The target is a proteinase inhibitor I42 chagasin domain-containing protein from Rhodobacterales, possibly one domain of it: MSGYFLKDPNSELELSVDWRSGYLKQGERVSDDLGWSVRPVEDAPGELRVVSQECGAASSKATFEGGLPGQIYMVSSRISTTMGRDLERTLMFRVTERKLP

The starting antibody Fv, with heavy (HC) and light (LC) chains each numbered sequentially: VH: EVQLQESGPSLVKPSQTLSLTCSVTGDSVTSRSWSWIRKFPGNKLEYMGYIRISGKTNYHPSLKSRISITRDTSKNQHYLQLSSVTTEDTATYYCANFGLDYWGEGTLVTVSA VL: DIVLTQSPATLSVTPGDSVSLSCRASQSVSTNLHWYQQKSHESPRLLIKYAKILVSGIPSRFSGSGSGTDFTLSINSVETEDFGMYFCQQALKPLFTFGGGTKLEIK

Modelled complex:
Amino acid sequence: MSGYFLKDPNSELELSVDWRSGYLKQGERVSDDLGWSVRPVEDAPGELRVVSQECGAASSKATFEGGLPGQIYMVSSRISTTMGRDLERTLMFRVTERKLP
Amino acid sequence: EVQLQESGPSLVKPSQTLSLTCSVTGDSVTSRSWSWIRKFPGNKLEYMGYIRISGKTNYHPSLKSRISITRDTSKNQHYLQLSSVTTEDTATYYCANFGLDYWGEGTLVTVSA
Amino acid sequence: DIVLTQSPATLSVTPGDSVSLSCRASQSVSTNLHWYQQKSHESPRLLIKYAKILVSGIPSRFSGSGSGTDFTLSINSVETEDFGMYFCQQALKPLFTFGGGTKLEIK
Repeated sequence: MSGYFLKDPNSELELSVDWRSGYLKQGERVSDDLGWSVRPVEDAPGELRVVSQECGAASSKATFEGGLPGQIYMVSSRISTTMGRDLERTLMFRVTERKLP
Repeated sequence: EVQLQESGPSLVKPSQTLSLTCSVTGDSVTSRSWSWIRKFPGNKLEYMGYIRISGKTNYHPSLKSRISITRDTSKNQHYLQLSSVTTEDTATYYCANFGLDYWGEGTLVTVSA
Repeated sequence: DIVLTQSPATLSVTPGDSVSLSCRASQSVSTNLHWYQQKSHESPRLLIKYAKILVSGIPSRFSGSGSGTDFTLSINSVETEDFGMYFCQQALKPLFTFGGGTKLEIK
């Protein structure tokens, strides 16, 4: 995968997954939102957190707050479907440095 | 170091509005999300709601009609208002950050005639 | 809502005993589970985050384990300062929920 999102440490970042594109089969819908996971996790002030999430019939959204400056995070959305499948998609972003010239 | 301190009345009459203030030091009230939690007699904890960096709020469904969480950037404070209280709202109220790493000292609020 | 069930409700022990406290979630929270200690007249204190990461400054006699729905907080050789309430909290989905607590008391 090329590219990743950028996040300022003091702002929110909203990411979304469209499950229709290559994931859900004909007539298949999201049944349950299994949540979002964040990697890495460590005991550190200002660590990345999921502050909001929503899940529709074919999409998942999450809003992220915080993150350690310079750190690259992998965030994964997991769902179960009406056909009994578990699906997962991972997105990546980097938290920018806070320092201004 | 982030520090949080609750202030407000310790006694509120039924049907009135409970209003509490959380003073934040060591960080800006707009740099992260802030939450309110209460502990009932019998040690049950309830996550009441929070206010995000954006100013958007999310509230416990059972409280949605009665709760308001707001903030004041100039005073570096955030606030809890809970309207139409009953004796069942008697609890110790804590302010905290969203992730619950930092907690205030807590303030006992008794709702009694 | 994700319901957390803690057991036992009360655990009576002698200082020096080793104990395990249970937290069971109604659905998987993966490793998004935190443990708090609350002593009388104090605010809750975070002990363990993400099921097993010991918070800085917490004594090493505390440890956490589990993933999914079954989680355990262990205290090796309980000290008198450890008596109080212990709560688990799911951190997967806002709004977060807490277990009902386990009271650790002196026998």

Every structure and outcome here is computed, and none comes from measurement.

What happens with aspartate in place of HC Tyr50, tyrosine in place of HC Gly99, phenylalanine in place of LC Tyr50 and glutamate in place of LC Pro94?

HC Tyr50 hydrogen-bonds to the target's Val51 backbone, while LC Tyr50 rests on target Val41 and hydrogen-bonds to Glu47. The glycine grazes target Arg49, and the proline target Val50 and Val51. The variant is predicted to bind far more weakly than the start, which remains the running best. Its pose shifts: HC Tyr99 meets target Glu12, Val51 and Glu65, LC Phe50 lies along target Val50 to Gln53, and neither new carboxylate finds a steady partner. Losing both tyrosine hydrogen bonds may undo the original arrangement.

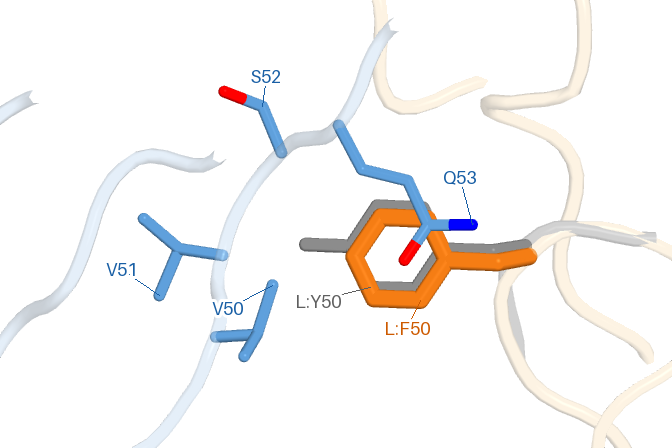
Phenylalanine (orange) in place of LC Tyr50 (gray) by target Val50 to Gln53 (blue), with the old binder overlaid on the new pose. Only one of the repeated predictions is pictured each time, with dashes for its possible hydrogen bonds; only those that persist from model to model count as bonds in the text.

How about arginine in place of HC Ile53, isoleucine in place of HC Lys56, threonine in place of LC Ile53 and asparagine in place of LC Pro94?

HC Ile53 sits against target Glu12 and Glu65, and LC Ile53 against target Val41; the other two make little contact. Predicted affinity is much lower. No reliable pose emerges, perhaps because polar side chains replace the packing of both isoleucines.

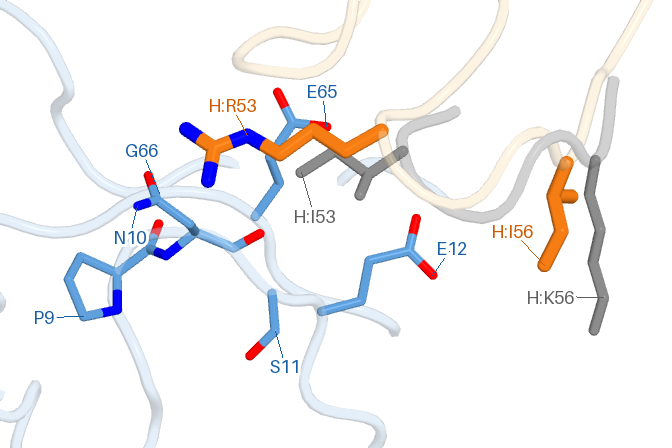
Arginine and isoleucine in place of HC Ile53 and Lys56, overlaid on the earlier pose near target Glu12 and Glu65.

What follows from serine in place of HC Lys56, histidine in place of HC Phe98, tyrosine in place of LC Leu92 and asparagine in place of LC Pro94?

HC Phe98, in CDR-H3, covers the target strand from Arg49 to Val51. The leucine brushes the target around Gly35, the proline makes slight contact, and the lysine has no steady partner. These mutations are predicted to be highly deleterious. The binder's placement becomes uncertain, and the smaller, more polar histidine may cover that strand poorly.

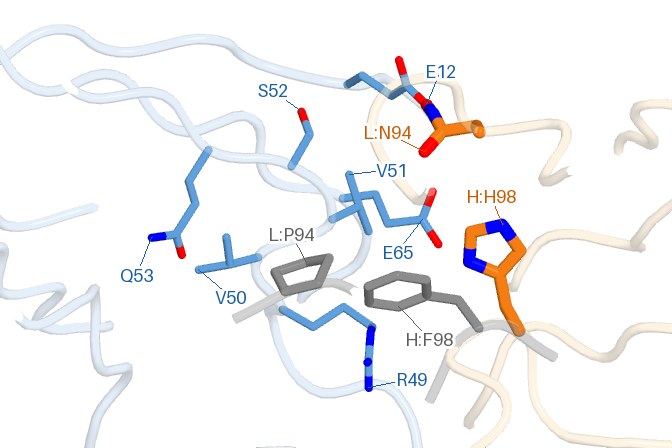
Histidine in place of HC Phe98 and asparagine in place of LC Pro94, with target Arg49 to Gln53.

How does the binder fare with glycine in place of HC Arg52, methionine in place of HC Ser54, lysine in place of HC Gly99 and arginine in place of LC Lys49?

HC Arg52 forms a salt bridge with target Glu12, which the serine skims, and HC Gly99 lies by target Arg49. LC Lys49, a framework residue, pairs with target Asp43 and Glu47. It is predicted to bind much more weakly. With no dependable pose, the suspects are the lost Glu12 bridge and a new positive charge beside target Arg49.

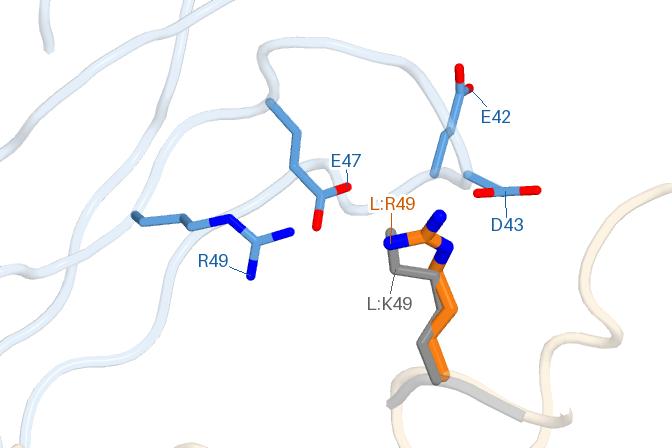
Arginine in place of LC Lys49, overlaid on the earlier pose near target Asp43, Glu47 and Arg49.

What about threonine in place of HC Ser33, lysine in place of HC Tyr50, alanine in place of LC Val55 and histidine in place of LC Lys93?

The serine hydrogen-bonds to target Glu65, and the tyrosine and LC Lys93 to the backbones of target Val51 and Asp33, respectively. The valine just reaches target Asp43. This round is predicted to be harmful. Both HC replacements keep their hydrogen bonds and the alanine still grazes Asp43, but LC His93 switches to target Gln53. Removing a positive charge near target Asp33 may matter, though contacts are gained elsewhere and the cause is unclear.

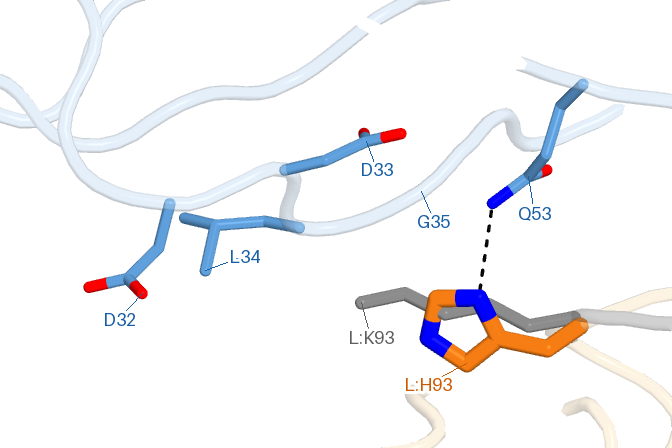
Histidine in place of LC Lys93, with target Asp32 to Gly35 and Gln53.

What comes of isoleucine in place of HC Tyr50, lysine in place of HC Gly99, phenylalanine in place of LC Tyr50 and glutamate in place of LC Lys93?

The tyrosines and LC Lys93 hydrogen-bond to target Val51, Glu47 and Asp33, and the glycine adjoins target Arg49. Predicted affinity is far lower. The model cannot settle on a pose, plausibly because those bonds go while like charges arrive near target Arg49 and Asp33.

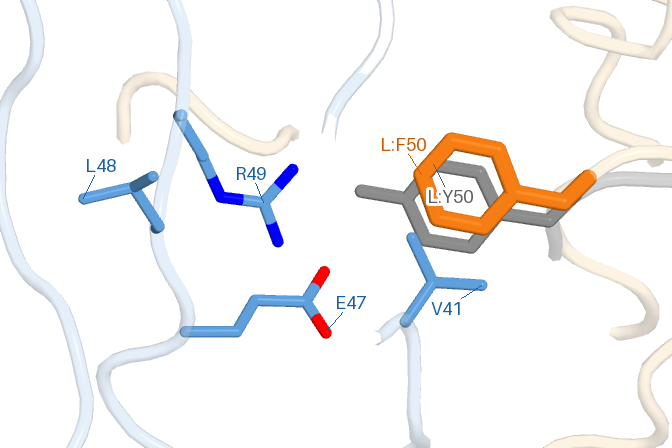
Phenylalanine in place of LC Tyr50, overlaid on the earlier pose near target Val41 and Glu47.

And tryptophan in place of HC Ile53, with arginine in place of LC Lys49, histidine in place of LC Val55 and proline in place of LC Lys93?

The isoleucine touches target Glu12 and Glu65, LC Lys49 and Val55 face target Asp43, and LC Lys93 bonds to target Asp33. The combination is predicted to be very harmful. No trustworthy pose results; tryptophan may be too bulky, or proline may distort CDR-L3.

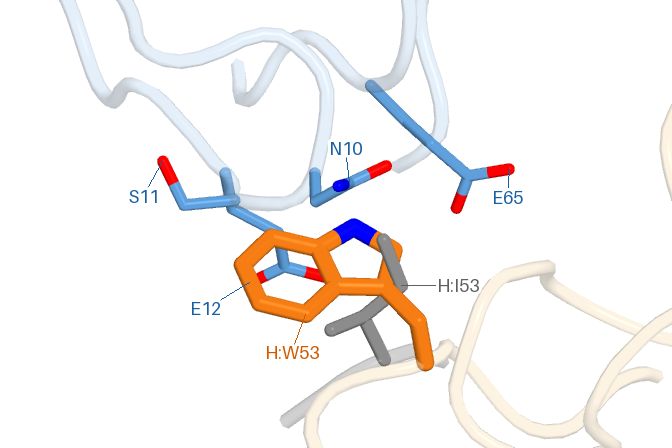
Tryptophan in place of HC Ile53, overlaid on the earlier pose near target Glu12 and Glu65.

What is the effect of leucine in place of HC Ile53, tyrosine in place of HC Phe98, alanine in place of LC Ser30 and histidine in place of LC Val55?

The isoleucine meets target Glu12 and Glu65, the phenylalanine covers target Arg49 to Val51, and the valine grazes target Asp43. The serine has no steady partner. This variant is predicted to bind more tightly and becomes the running best, with all four mutations carried forward.

HC Tyr98 keeps the ring's packing and adds a hydrogen bond to the target's Val50 backbone, while LC His55 rests against target Asp43 and hydrogen-bonds to it. HC Leu53 touches target Glu65, and the alanine stays clear. The new bonds probably help, although no mutation is tested alone.

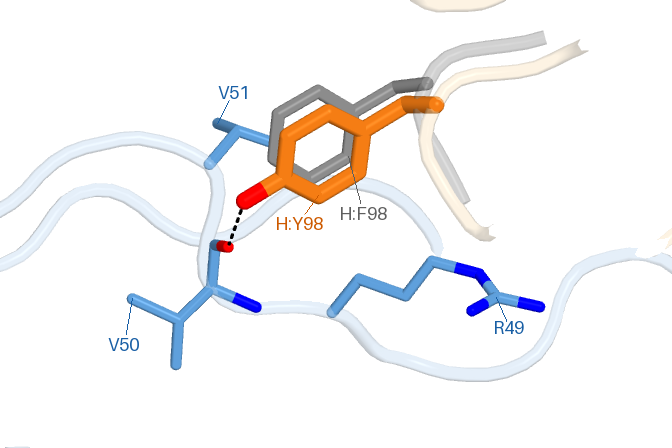
Tyrosine in place of HC Phe98, with target Arg49, Val50 and Val51.

Where do histidine in place of HC Leu53 and phenylalanine in place of LC Tyr50 lead?

The leucine leans on target Glu65, and the tyrosine engages target Val41 and Glu47. Against the running best, predicted affinity is much lower. The pose is uncertain, but phenylalanine lacks the hydroxyl for bonding to Glu47, a possible weakness shared with the first and sixth rounds.

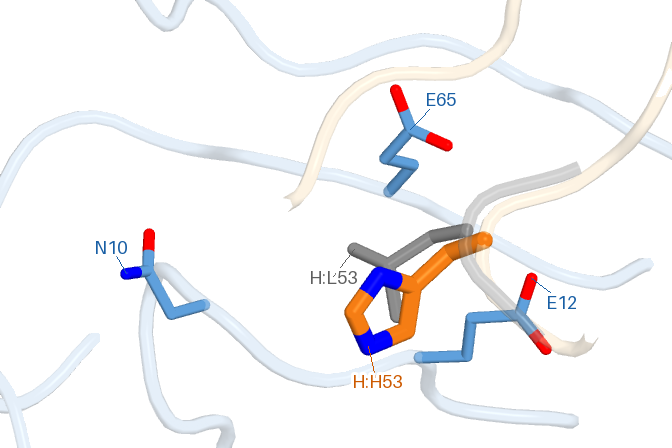
Histidine in place of HC Leu53, overlaid on the earlier pose near target Glu12 and Glu65.

What if glutamate stands in place of HC Arg52 and glutamine in place of LC Lys49?

Both original residues form salt bridges, the arginine with target Glu12 and the lysine with target Asp43 and Glu47. The pair is predicted to be strongly deleterious. No convincing complex appears, probably because reversing one charge and removing another suits these acidic patches badly.

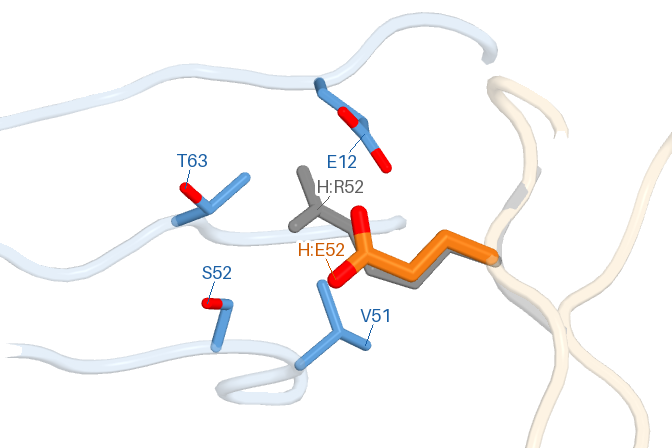
Glutamate in place of HC Arg52, overlaid on the earlier pose near target Glu12, Val51 and Thr63.

How do lysine in place of HC Ser54 and histidine in place of LC Phe96 compare?

The serine only skims target Glu12, and the phenylalanine makes no lasting contact. The mutations are predicted to be beneficial, and both join the running best. HC Lys54 lies against target Glu12, where its charge may help even without a salt bridge. LC His96 has no steady partner but might adjust CDR-L3, since LC Lys93 gains packing with target Gly35, and LC Pro94 with target Val50 and Val51.

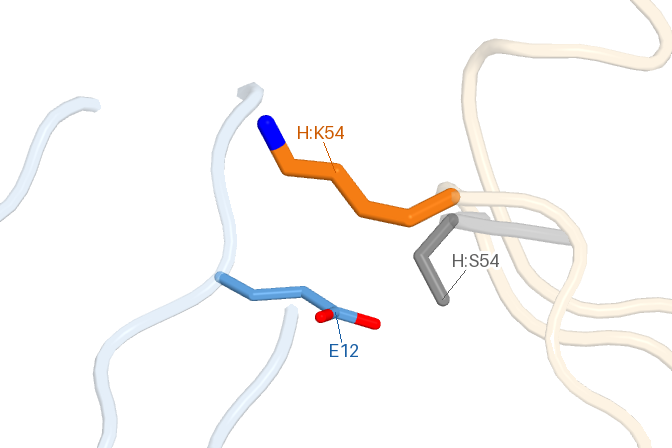
Lysine in place of HC Ser54, with target Glu12.

What results from arginine in place of HC Ser33 and phenylalanine in place of HC Leu53?

The serine holds target Glu65 through backbone and side-chain hydrogen bonds, and the leucine now rests on target Glu12. The variant is predicted to bind far more weakly. It has no reliable pose, and the larger side chains may crowd this patch despite arginine's complementary charge.

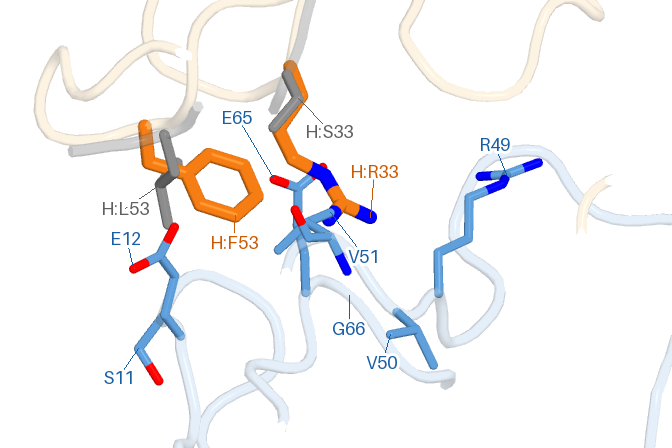
Arginine and phenylalanine in place of HC Ser33 and Leu53, overlaid on the earlier pose near target Glu12 and Glu65.

What about leucine in place of HC Arg32, glutamate in place of HC Arg52, isoleucine in place of HC Leu53 and phenylalanine in place of HC Gly99?

HC Arg32 hydrogen-bonds to the target's Pro45 backbone, HC Arg52 and Leu53 engage target Glu12, and the glycine borders target Arg49. Predicted affinity is far lower, and the placement is unresolved. Isoleucine is tolerated in the starting design, so repulsion between HC Glu52 and target Glu12 seems a likelier cause.

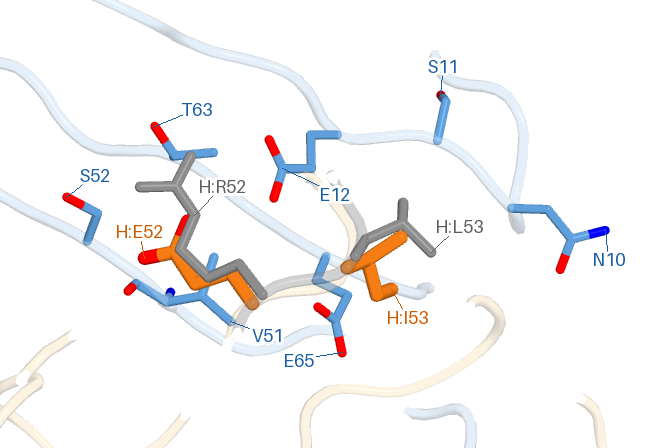
Isoleucine and glutamate in place of HC Leu53 and Arg52, overlaid on the earlier pose near target Glu12, Val51 and Glu65.

What do serine in place of HC Leu53 and histidine in place of HC Tyr98 do?

The leucine contacts target Glu12, while the tyrosine covers target Arg49 to Val51 and bonds to that strand's backbone. Together they are predicted to be severely harmful. The model finds no firm pose, perhaps because both replacements offer less packing surface.

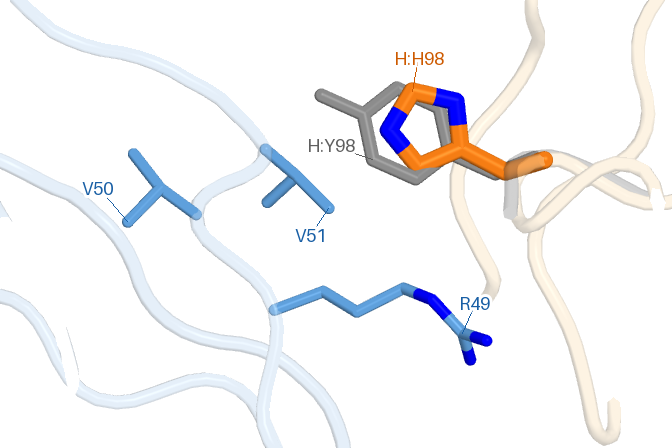
Histidine in place of HC Tyr98, overlaid on the earlier pose near target Arg49 to Val51.

How do asparagine in place of HC Leu53 and aspartate in place of LC Lys93 fare?

The leucine sits on target Glu12; the lysine bonds to the target's Asp33 backbone and lies against Gly35 and Gln53. This design is predicted to bind much more weakly. Its pose is uncertain, but the new aspartate is short and may be repelled by target Asp32 and Asp33.

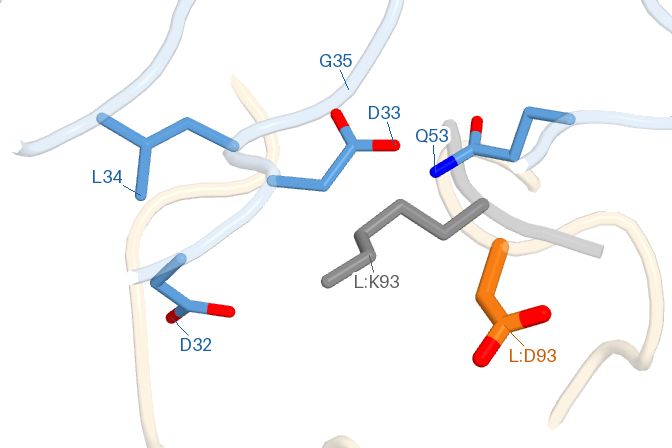
Aspartate in place of LC Lys93, overlaid on the earlier pose near target Asp32, Asp33 and Gln53.

The best design overall carries HC Leu53, Lys54 and Tyr98 with LC Ala30, His55 and His96, and its predicted affinity is far higher than the start's.

Its sequence: VH: EVQLQESGPSLVKPSQTLSLTCSVTGDSVTSRSWSWIRKFPGNKLEYMGYIRLKGKTNYHPSLKSRISITRDTSKNQHYLQLSSVTTEDTATYYCANYGLDYWGEGTLVTVSA VL: DIVLTQSPATLSVTPGDSVSLSCRASQSVATNLHWYQQKSHESPRLLIKYAKILHSGIPSRFSGSGSGTDFTLSINSVETEDFGMYFCQQALKPLHTFGGGTKLEIK

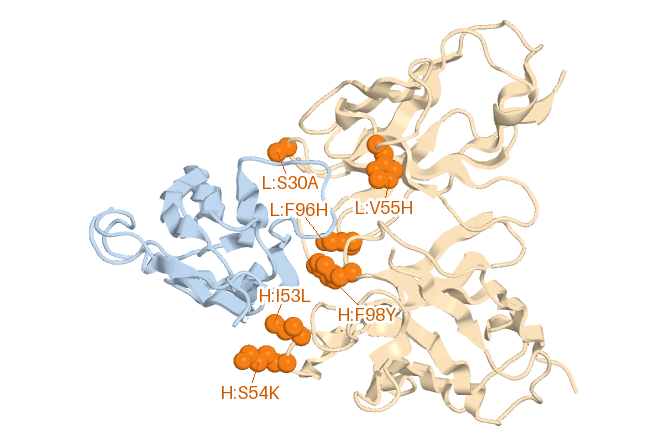
The whole final complex, with the target pale blue, the binder pale orange and side chains that differ from the start as orange spheres.

What does this target want from a binder?

The predictions favor positive side chains facing its acidic patches: HC Arg52 and Lys54 at target Glu12, LC Lys49 at target Asp43 and Glu47, and LC Lys93 near target Asp33. They also favor rings that both pack and hydrogen-bond, with HC Tyr50 and Tyr98 on the target's Val50 and Val51 strand, LC Tyr50 at target Glu47 and LC His55 at target Asp43. A small hydrogen-bonding residue suits HC position 33, and a medium aliphatic one suits HC position 53.

Because the mutations come in groups, these preferences are inferences. The predictions disfavor acidic replacements for HC Arg52 or LC Lys93, loss of the tyrosine hydroxyls, histidine at HC position 98, polar or aromatic residues at HC position 53, and large side chains in place of HC Ser33 or Gly99.